# A minibinder against a DUF5335 family protein

Let us begin with the surface the binder covered. Our target, a DUF5335 family protein from Alteromonadaceae, presented a patch of strands bearing small and hydrophobic side chains, with a helix alongside and acidic residues at one edge.

Target sequence: MTTHKIEKKHWQDYFDGLSKQFSGRRIEIEVDSLQIGSQVVAKSILLTGIMFDSKDNSLEIITPDLVHTIKDPDSIYVDVDNGILKHIAIKSDETGGEQIIKFIPPLSLTFIK

Starting minibinder, 71 residues: EEDFDFEFENEEEAKKKVLELWEELREFKERGGSEEIFFYLVFQIYRFAKKYLPSDEARELYKEFMREEFR

Folding the sequences together gives this model.
Amino acid sequence: MTTHKIEKKHWQDYFDGLSKQFSGRRIEIEVDSLQIGSQVVAKSILLTGIMFDSKDNSLEIITPDLVHTIKDPDSIYVDVDNGILKHIAIKSDETGGEQIIKFIPPLSLTFIK
Amino acid sequence: EEDFDFEFENEEEAKKKVLELWEELREFKERGGSEEIFFYLVFQIYRFAKKYLPSDEARELYKEFMREEFR
């Protein structure tokens, strides 16, 4: 289990740099909070991409059906084990909790060791 | 790649280019273009739109394109 915090100054470059590897993958989006517990809000959907928009201070999870926007993320963690990305966890004050993007299946990365 | 950096004189010129890119991508898919390349280009066109257009407009154009492609 290898969870890494991505420093905010690297968010845009991190996701832009992995865009080729994210596009067309399947993901699950889970929202966790003390108030609602763990809820799967998107199950096995296609991922168009993930980007951090510095103008809006927002992380966007782009899918064919919707653009899921996480405004003002506080921290972003990635679970990468031997170059295999399992999930991305985003904490945000706007959501009052944590949102988890799980790759289905876990994604083998070529640019992260 | 179709989504290189451009210099535009105004927002309307940028919107016209974004619409052109979406249409070109639609034609690419209709001609049997690779699904892997298709999704990558979808992301790149969206990223381009977000760079030069208001976020709400970029999202609306994206949603319109995807609605047409999958329905």

At the start, the binder's second helix laid Phe43 and Tyr46 across those strands and set Lys50 among the acidic residues, while its third helix brought in Tyr62 and Met66. All structures and binding effects here were computed, and none was tested experimentally. Each design was made from, and compared with, the best so far, which I will call the parent sequence.

## 1. K63L

Carrying K63L, the binder was predicted to bind better than the parent sequence. Lys63, in its third helix, had made no lasting contact, whereas leucine rested against the target's Asp65 and Leu66. A nonpolar side chain probably suited that neighboring leucine better than a flexible, charged one. The change was kept.

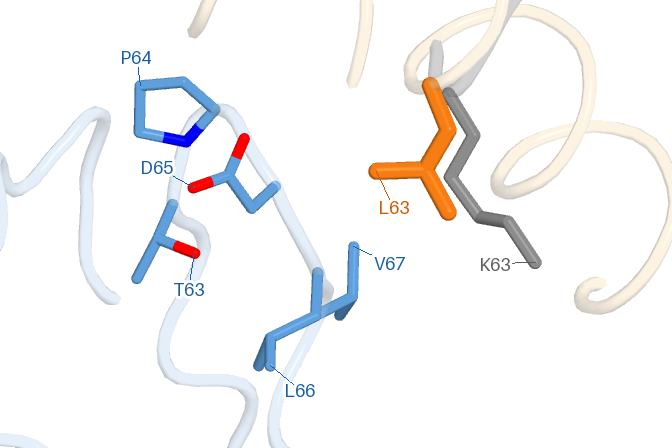
K63L, with the old side chain gray, the new one orange, and target residues, including Asp65 and Leu66, blue. Throughout, dashed lines are the polar contacts of just the one model drawn; the description keeps to bonds found in a majority of the models.

## 2. F39L+R71L

The binder bearing F39L+R71L outperformed the parent sequence in the predictions. Position 39, in the second helix, shifted from the target's Ser23 and Gly24 to its Leu46, which the binder's Phe70 now also reached. At the binder's tail, Leu71 lay against target Pro64 and Asp65, where arginine had found no steady partner. Added hydrophobic contact plausibly helped, and both changes went forward.

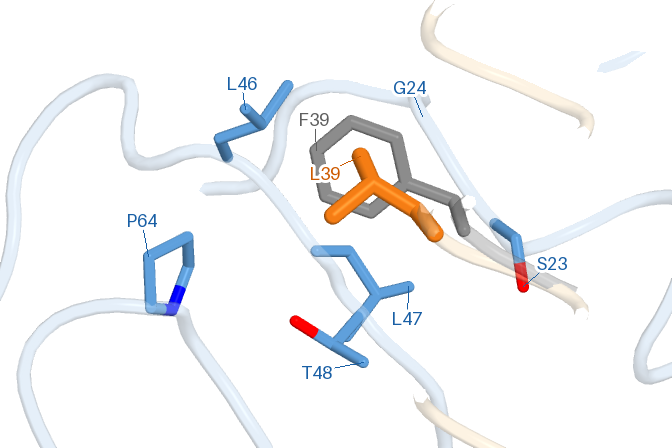
F39L beside target Ser23, Gly24 and Leu46.

## 3. L39F+S55T

L39F+S55T versus the parent sequence gave the predicted binding advantage to the parent. The restored phenylalanine touched target Ser23, Gly24 and Thr48 as well as Leu46. However, Thr55 in the third helix lost serine's hydrogen bond to target Asp56, and the binder's Lys50 lost its salt bridge to that same residue. These polar losses may have outweighed the broader packing.

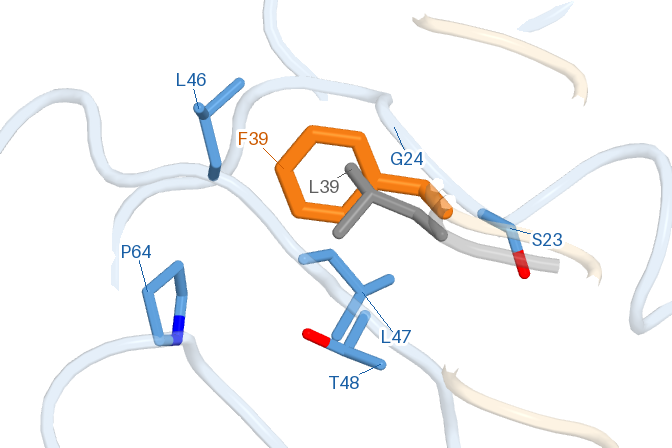
L39F beside target Ser23, Gly24, Leu46 and Thr48.

## 4. K51R

K51R was predicted to preserve affinity, and the parent sequence stayed. Lys51, late in the second helix, had only grazed target Lys55, and arginine made no steady contact, so this swap of positive side chains apparently had little to disturb.

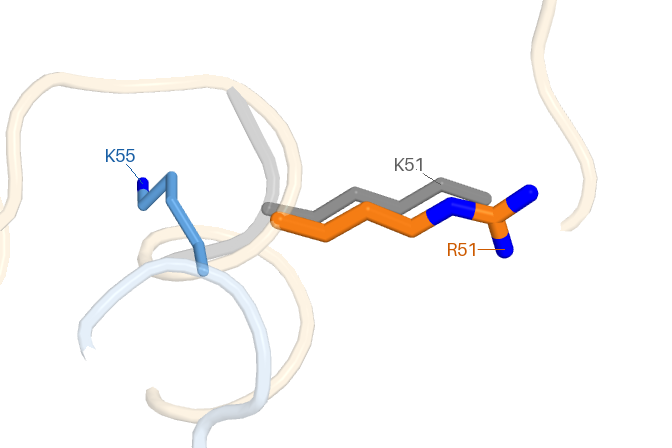
K51R near target Lys55.

## 5. E24R

With E24R, the binder was expected to bind like the parent sequence, which was retained. Neither side chain engaged the target from this first-helix position, presumably why even a charge reversal was tolerated.

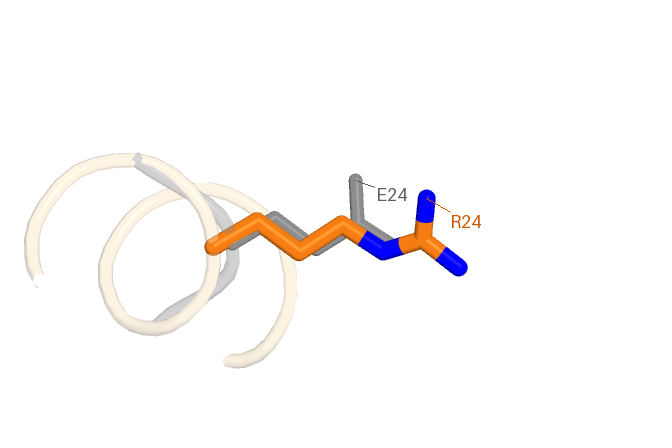
E24R, with no target residue close enough to draw.

## 6. E35A+Y46M+S55K+Y62F

The design bearing E35A+Y46M+S55K+Y62F fell far short of the parent sequence in modeled binding. It could not be placed reliably on the target, so we have only the old contacts to consider. Glu35 had merely brushed the target, but the binder's Tyr46, Ser55 and Tyr62 had hydrogen-bonded to target Glu60, Asp56 and Thr48, respectively. Removing those hydroxyls together may have undone the interface.

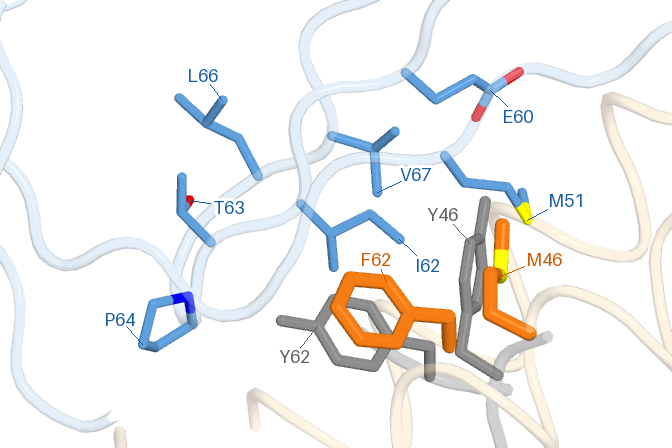
Y62F and Y46M with target Met51, Glu60, Ile62 and Thr63.

## 7. Y40K+R47Q+L53K+L71M

Between Y40K+R47Q+L53K+L71M and the parent sequence, computed binding favored the parent. Lys40 gave up most of tyrosine's packing against the target helix at Ser19 and Lys20, and Gln47 replaced a salt bridge to target Asp16 with a hydrogen bond. Met71 largely let go of the target loop, Leu39 left target Leu46, and position 53 remained marginal. Several modest losses probably added up.

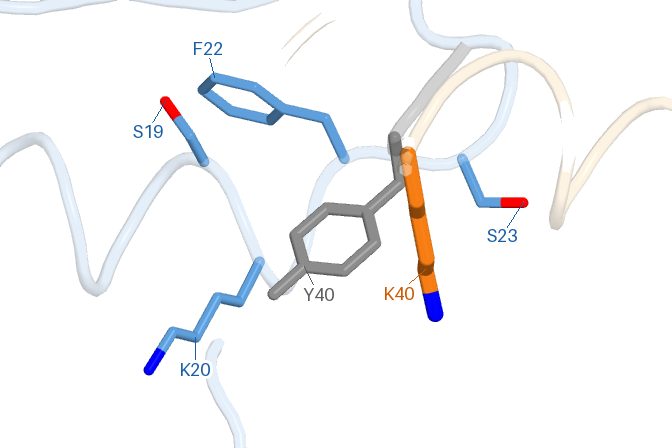
Y40K beside target Ser19 and Lys20.

## 8. Y40L+V42T

Y40L+V42T was predicted to leave affinity about level with the parent sequence, and was not adopted. Leu40 held on to target Lys20 but not Ser19, and Thr42 only skimmed target Thr48, where valine had packed. New packing by the binder's Tyr46 and Arg47 may have compensated for this loosening along the second helix.

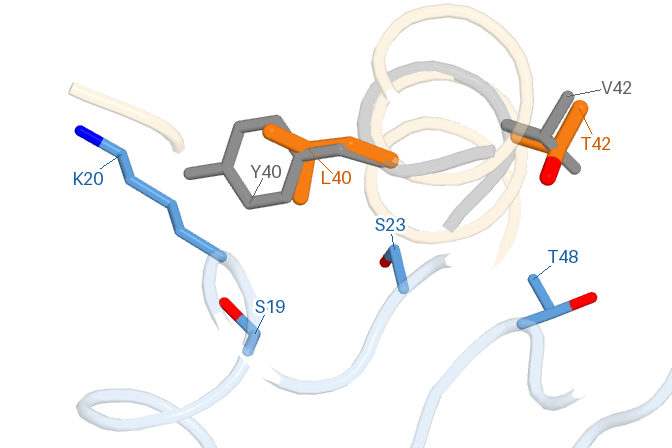
Y40L and V42T with target Ser19, Lys20 and Thr48.

## 9. L63I+M66D

Carrying L63I+M66D, the binder was predicted to bind far worse than the parent sequence. Isoleucine, branched closer to the backbone, lost leucine's contact with target Leu66. Asp66 still met target Pro64, but put a charge against a nonpolar ring. The binder's Tyr62, Phe70 and Leu71 also lost some packing, suggesting that the third helix as a whole sat less well.

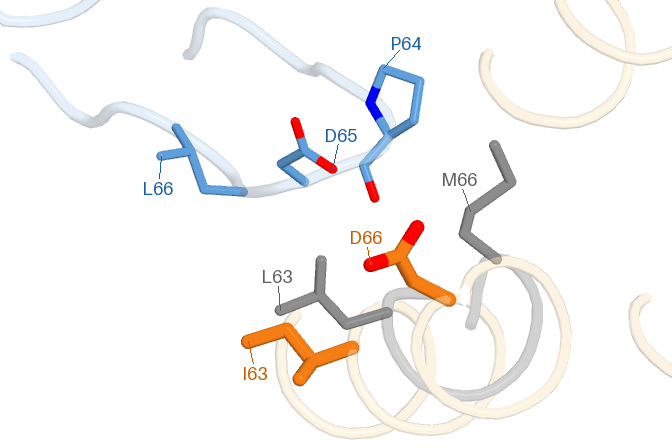
M66D and L63I beside target Pro64, Asp65 and Leu66.

## 10. Y46V+Y62T

The binder bearing Y46V+Y62T underperformed the parent sequence by a wide predicted margin. Val46 still touched target Met51 and Ile62 but could not hydrogen-bond to its Glu60. Thr62 made no steady contact, whereas tyrosine had spread over the strands and bonded to target Thr48 and the backbone of Thr63. Threonine also has a hydroxyl, but apparently lacked the reach to use it.

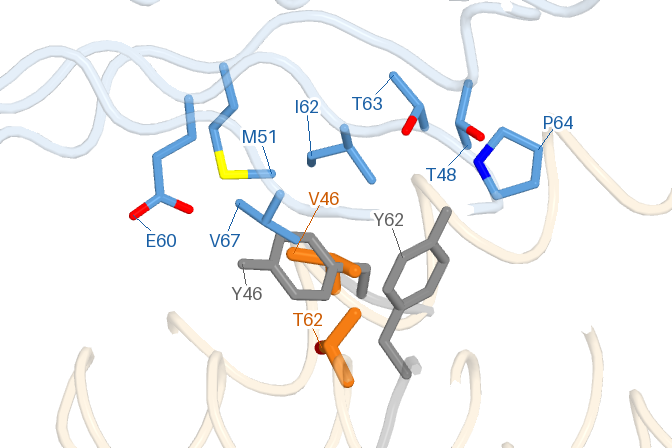
Y62T and Y46V with target Thr48, Met51, Glu60 and Ile62.

## 11. E35Q

E35Q against the parent sequence was a tie in predicted binding, so the parent stood. Both side chains just brushed target Leu46 from the second helix, and the charge seemed to matter little.

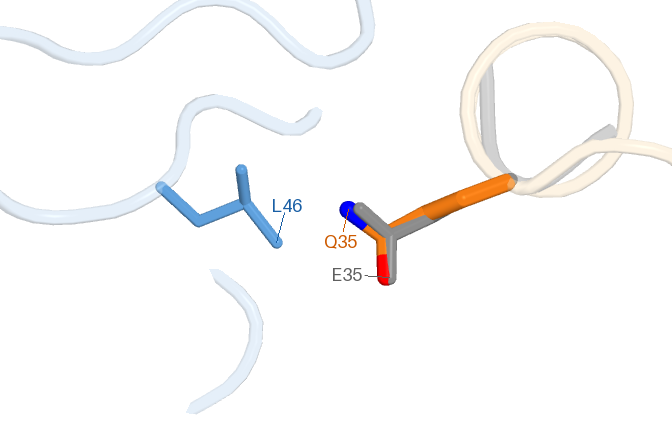
E35Q near target Leu46.

## 12. Y40L+Y46F+L63W+L71V

Y40L+Y46F+L63W+L71V was predicted to reduce affinity sharply relative to the parent sequence. No trustworthy bound arrangement emerged, leaving the cause uncertain. Leu40 had been tolerated earlier, but Phe46 lacked the hydroxyl that bonded to target Glu60. Tryptophan may also have crowded target Leu66, and valine may have been too short for the target's Pro64 and Asp65.

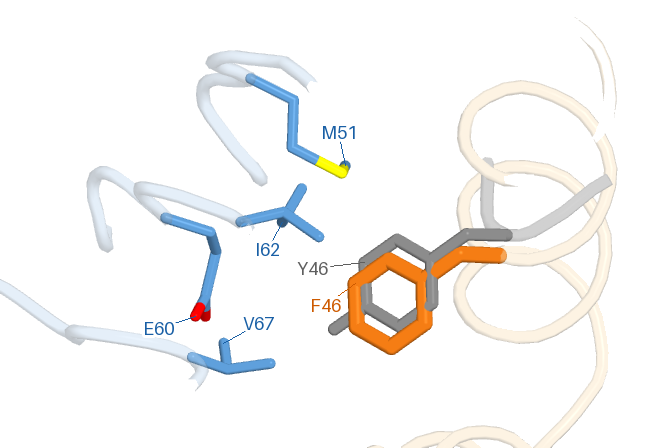
Y46F with target Met51, Glu60, Ile62 and Val67.

## 13. L25A+I37G

With L25A+I37G, the binder was computed to bind better than the parent sequence, and both changes were kept. These positions, in the first and second helices, had no steady target contact before or after, so the contacts did not explain the gain. Smaller side chains might have let the helices settle differently, but that is conjecture.

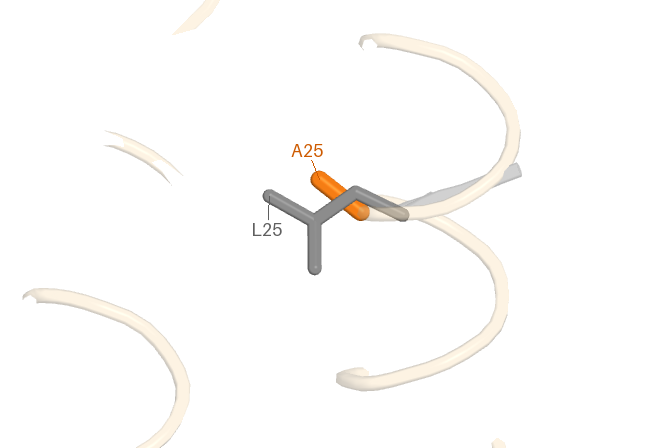
L25A, with no target residue within drawing range.

## 14. Y40W+L53M+Y62W+F70M

The design bearing Y40W+L53M+Y62W+F70M trailed far behind the parent sequence in predicted binding. Trp40 packed much as tyrosine had. Trp62 kept the bond to the target's Thr63 backbone but lost the one to Thr48, along with the contact with target Val67. Met53 gave up a backbone hydrogen bond to target Lys55, Met70 missed target Leu46, and the binder's Leu71 came away. A larger ring seemed a poor substitute for Tyr62, though the other losses could share the blame.

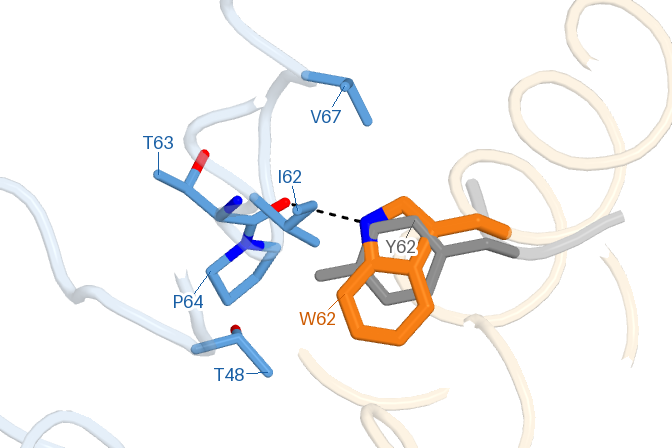
Y62W among target Thr48, Ile62, Thr63 and Val67.

## 15. K51R

K51R, now set against the updated parent sequence, again tied in predicted binding and was not kept. This time arginine grazed target Lys55 where lysine had no steady contact, apparently too faint an encounter to matter.

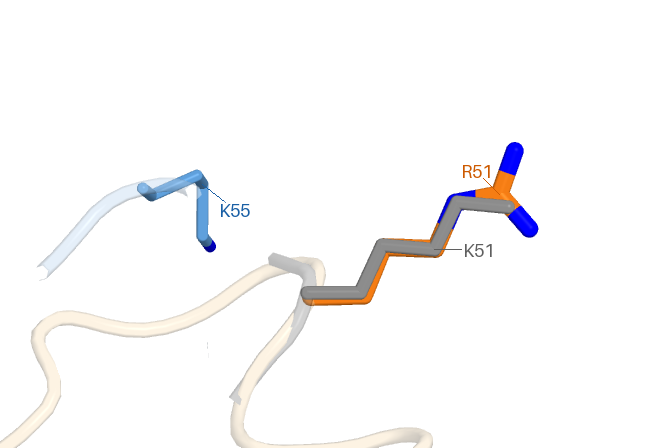
K51R alongside target Lys55.

## 16. E2N+E36S

E2N+E36S was expected to preserve the affinity of the parent sequence, which stayed in place. Binder position 2 remained off the interface. Ser36 lost glutamate's salt bridge to target Arg25 and only skimmed target Ser23. That bridge seemed dispensable, as charge pairs exposed to water often are.

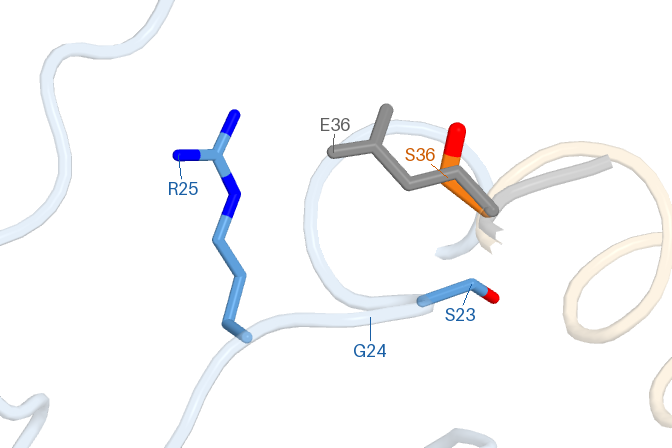
E36S near target Ser23, Gly24 and Arg25.

## 17. D5N

Carrying D5N, the binder was predicted to bind like the parent sequence, and the change was dropped. Neither residue engaged the target from the binder's opening loop, so removing the charge probably went unfelt at the interface.

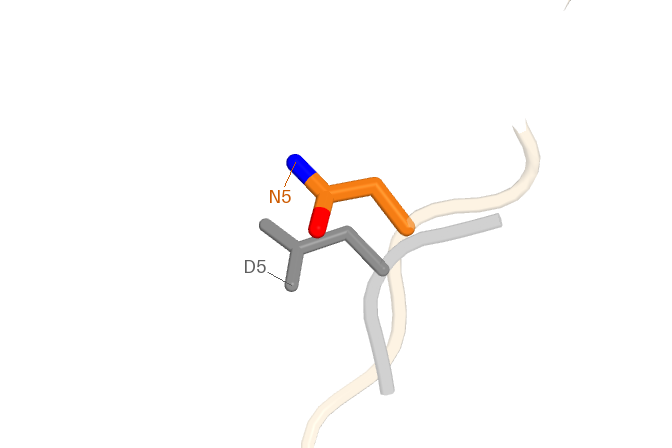
D5N, with no target residue near enough to show.

## 18. E1L+F43V+L53R+F70M

The binder bearing E1L+F43V+L53R+F70M underperformed the parent sequence in the models. Its Phe43 had spanned target Ser19, Thr48 through Met51, and Ile62, while valine reached only Thr48, probably leaving a gap. Position 1 stayed out of contact, but Arg53 lost the backbone bond to target Lys55 and Met70 again missed target Leu46. Salt bridges from the binder's Glu36 and Lys50 were lost too, so the decline could not be pinned on valine alone.

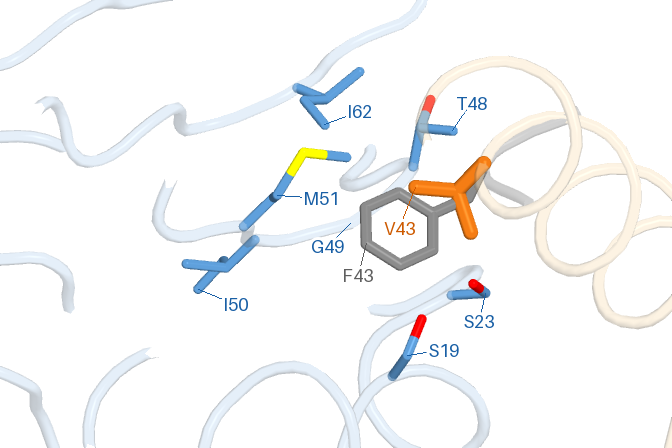
F43V with target Ser19, Thr48, Gly49, Met51 and Ile62.

## 19. K16A+V42A+K51R+Y52N

K16A+V42A+K51R+Y52N versus the parent sequence gave the predicted advantage to the variant, and all four changes were kept. Binder positions 16 and 52 made no steady contact either way, and position 42 still only skimmed target Thr48. Arg51 now brushed target Gln12 and Asp16, while the binder's Tyr46 gained packing against target Val67. Since K51R alone had tied twice, the gain probably involved the other changes, though the contacts explained it only weakly.

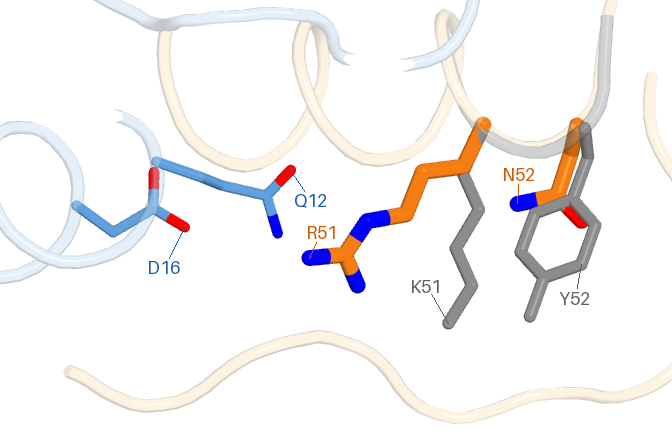
K51R and Y52N with target Gln12 and Asp16.

## What this target wants from a binder

That last design was the best overall, with far better predicted binding than the start. It carried K16A+L25A+I37G+F39L+V42A+K51R+Y52N+K63L+R71L.

Final sequence: EEDFDFEFENEEEAKAKVLELWEEAREFKERGGSEEGFLYLAFQIYRFAKRNLPSDEARELYLEFMREEFL

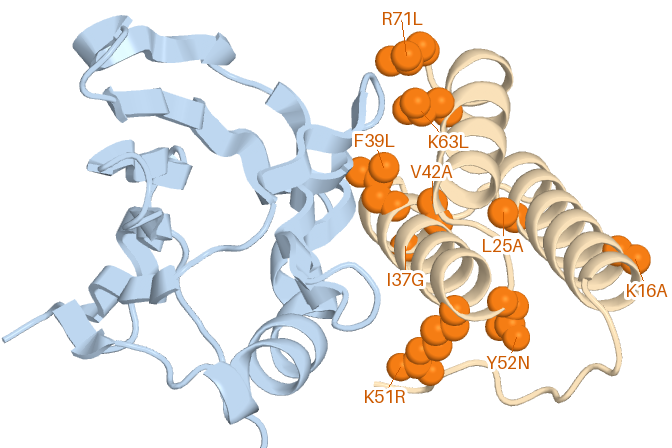
The final complex, with the target pale blue, the binder pale orange, and side chains differing from the start as orange spheres.

So what should we take away? The predictions favored an aromatic center over the target's strands: the binder's Phe43 for broad packing, and its Tyr46 and Tyr62 for packing combined with hydrogen bonds. Every design that replaced either tyrosine fared far worse, although each also carried other changes.

Around that center, they favored nonpolar side chains, with the binder's Leu39 and Phe70 against target Leu46, and its Leu63, Met66 and Leu71 along the target's Pro64 to Leu66 stretch. At the polar edges, the preferred designs paired binder Lys50 with target Asp53, Asp56 and Glu60, binder Ser55 with target Asp56, and binder Arg47 with target Asp16.

Charge changes at binder positions 2, 5, 24, 35 and 36 made little predicted difference. What the predictions argued against were combinations that shrank the central rings, removed the tyrosine hydroxyls, weakened the pairing with the target's acidic residues, or placed a charge against its Pro64.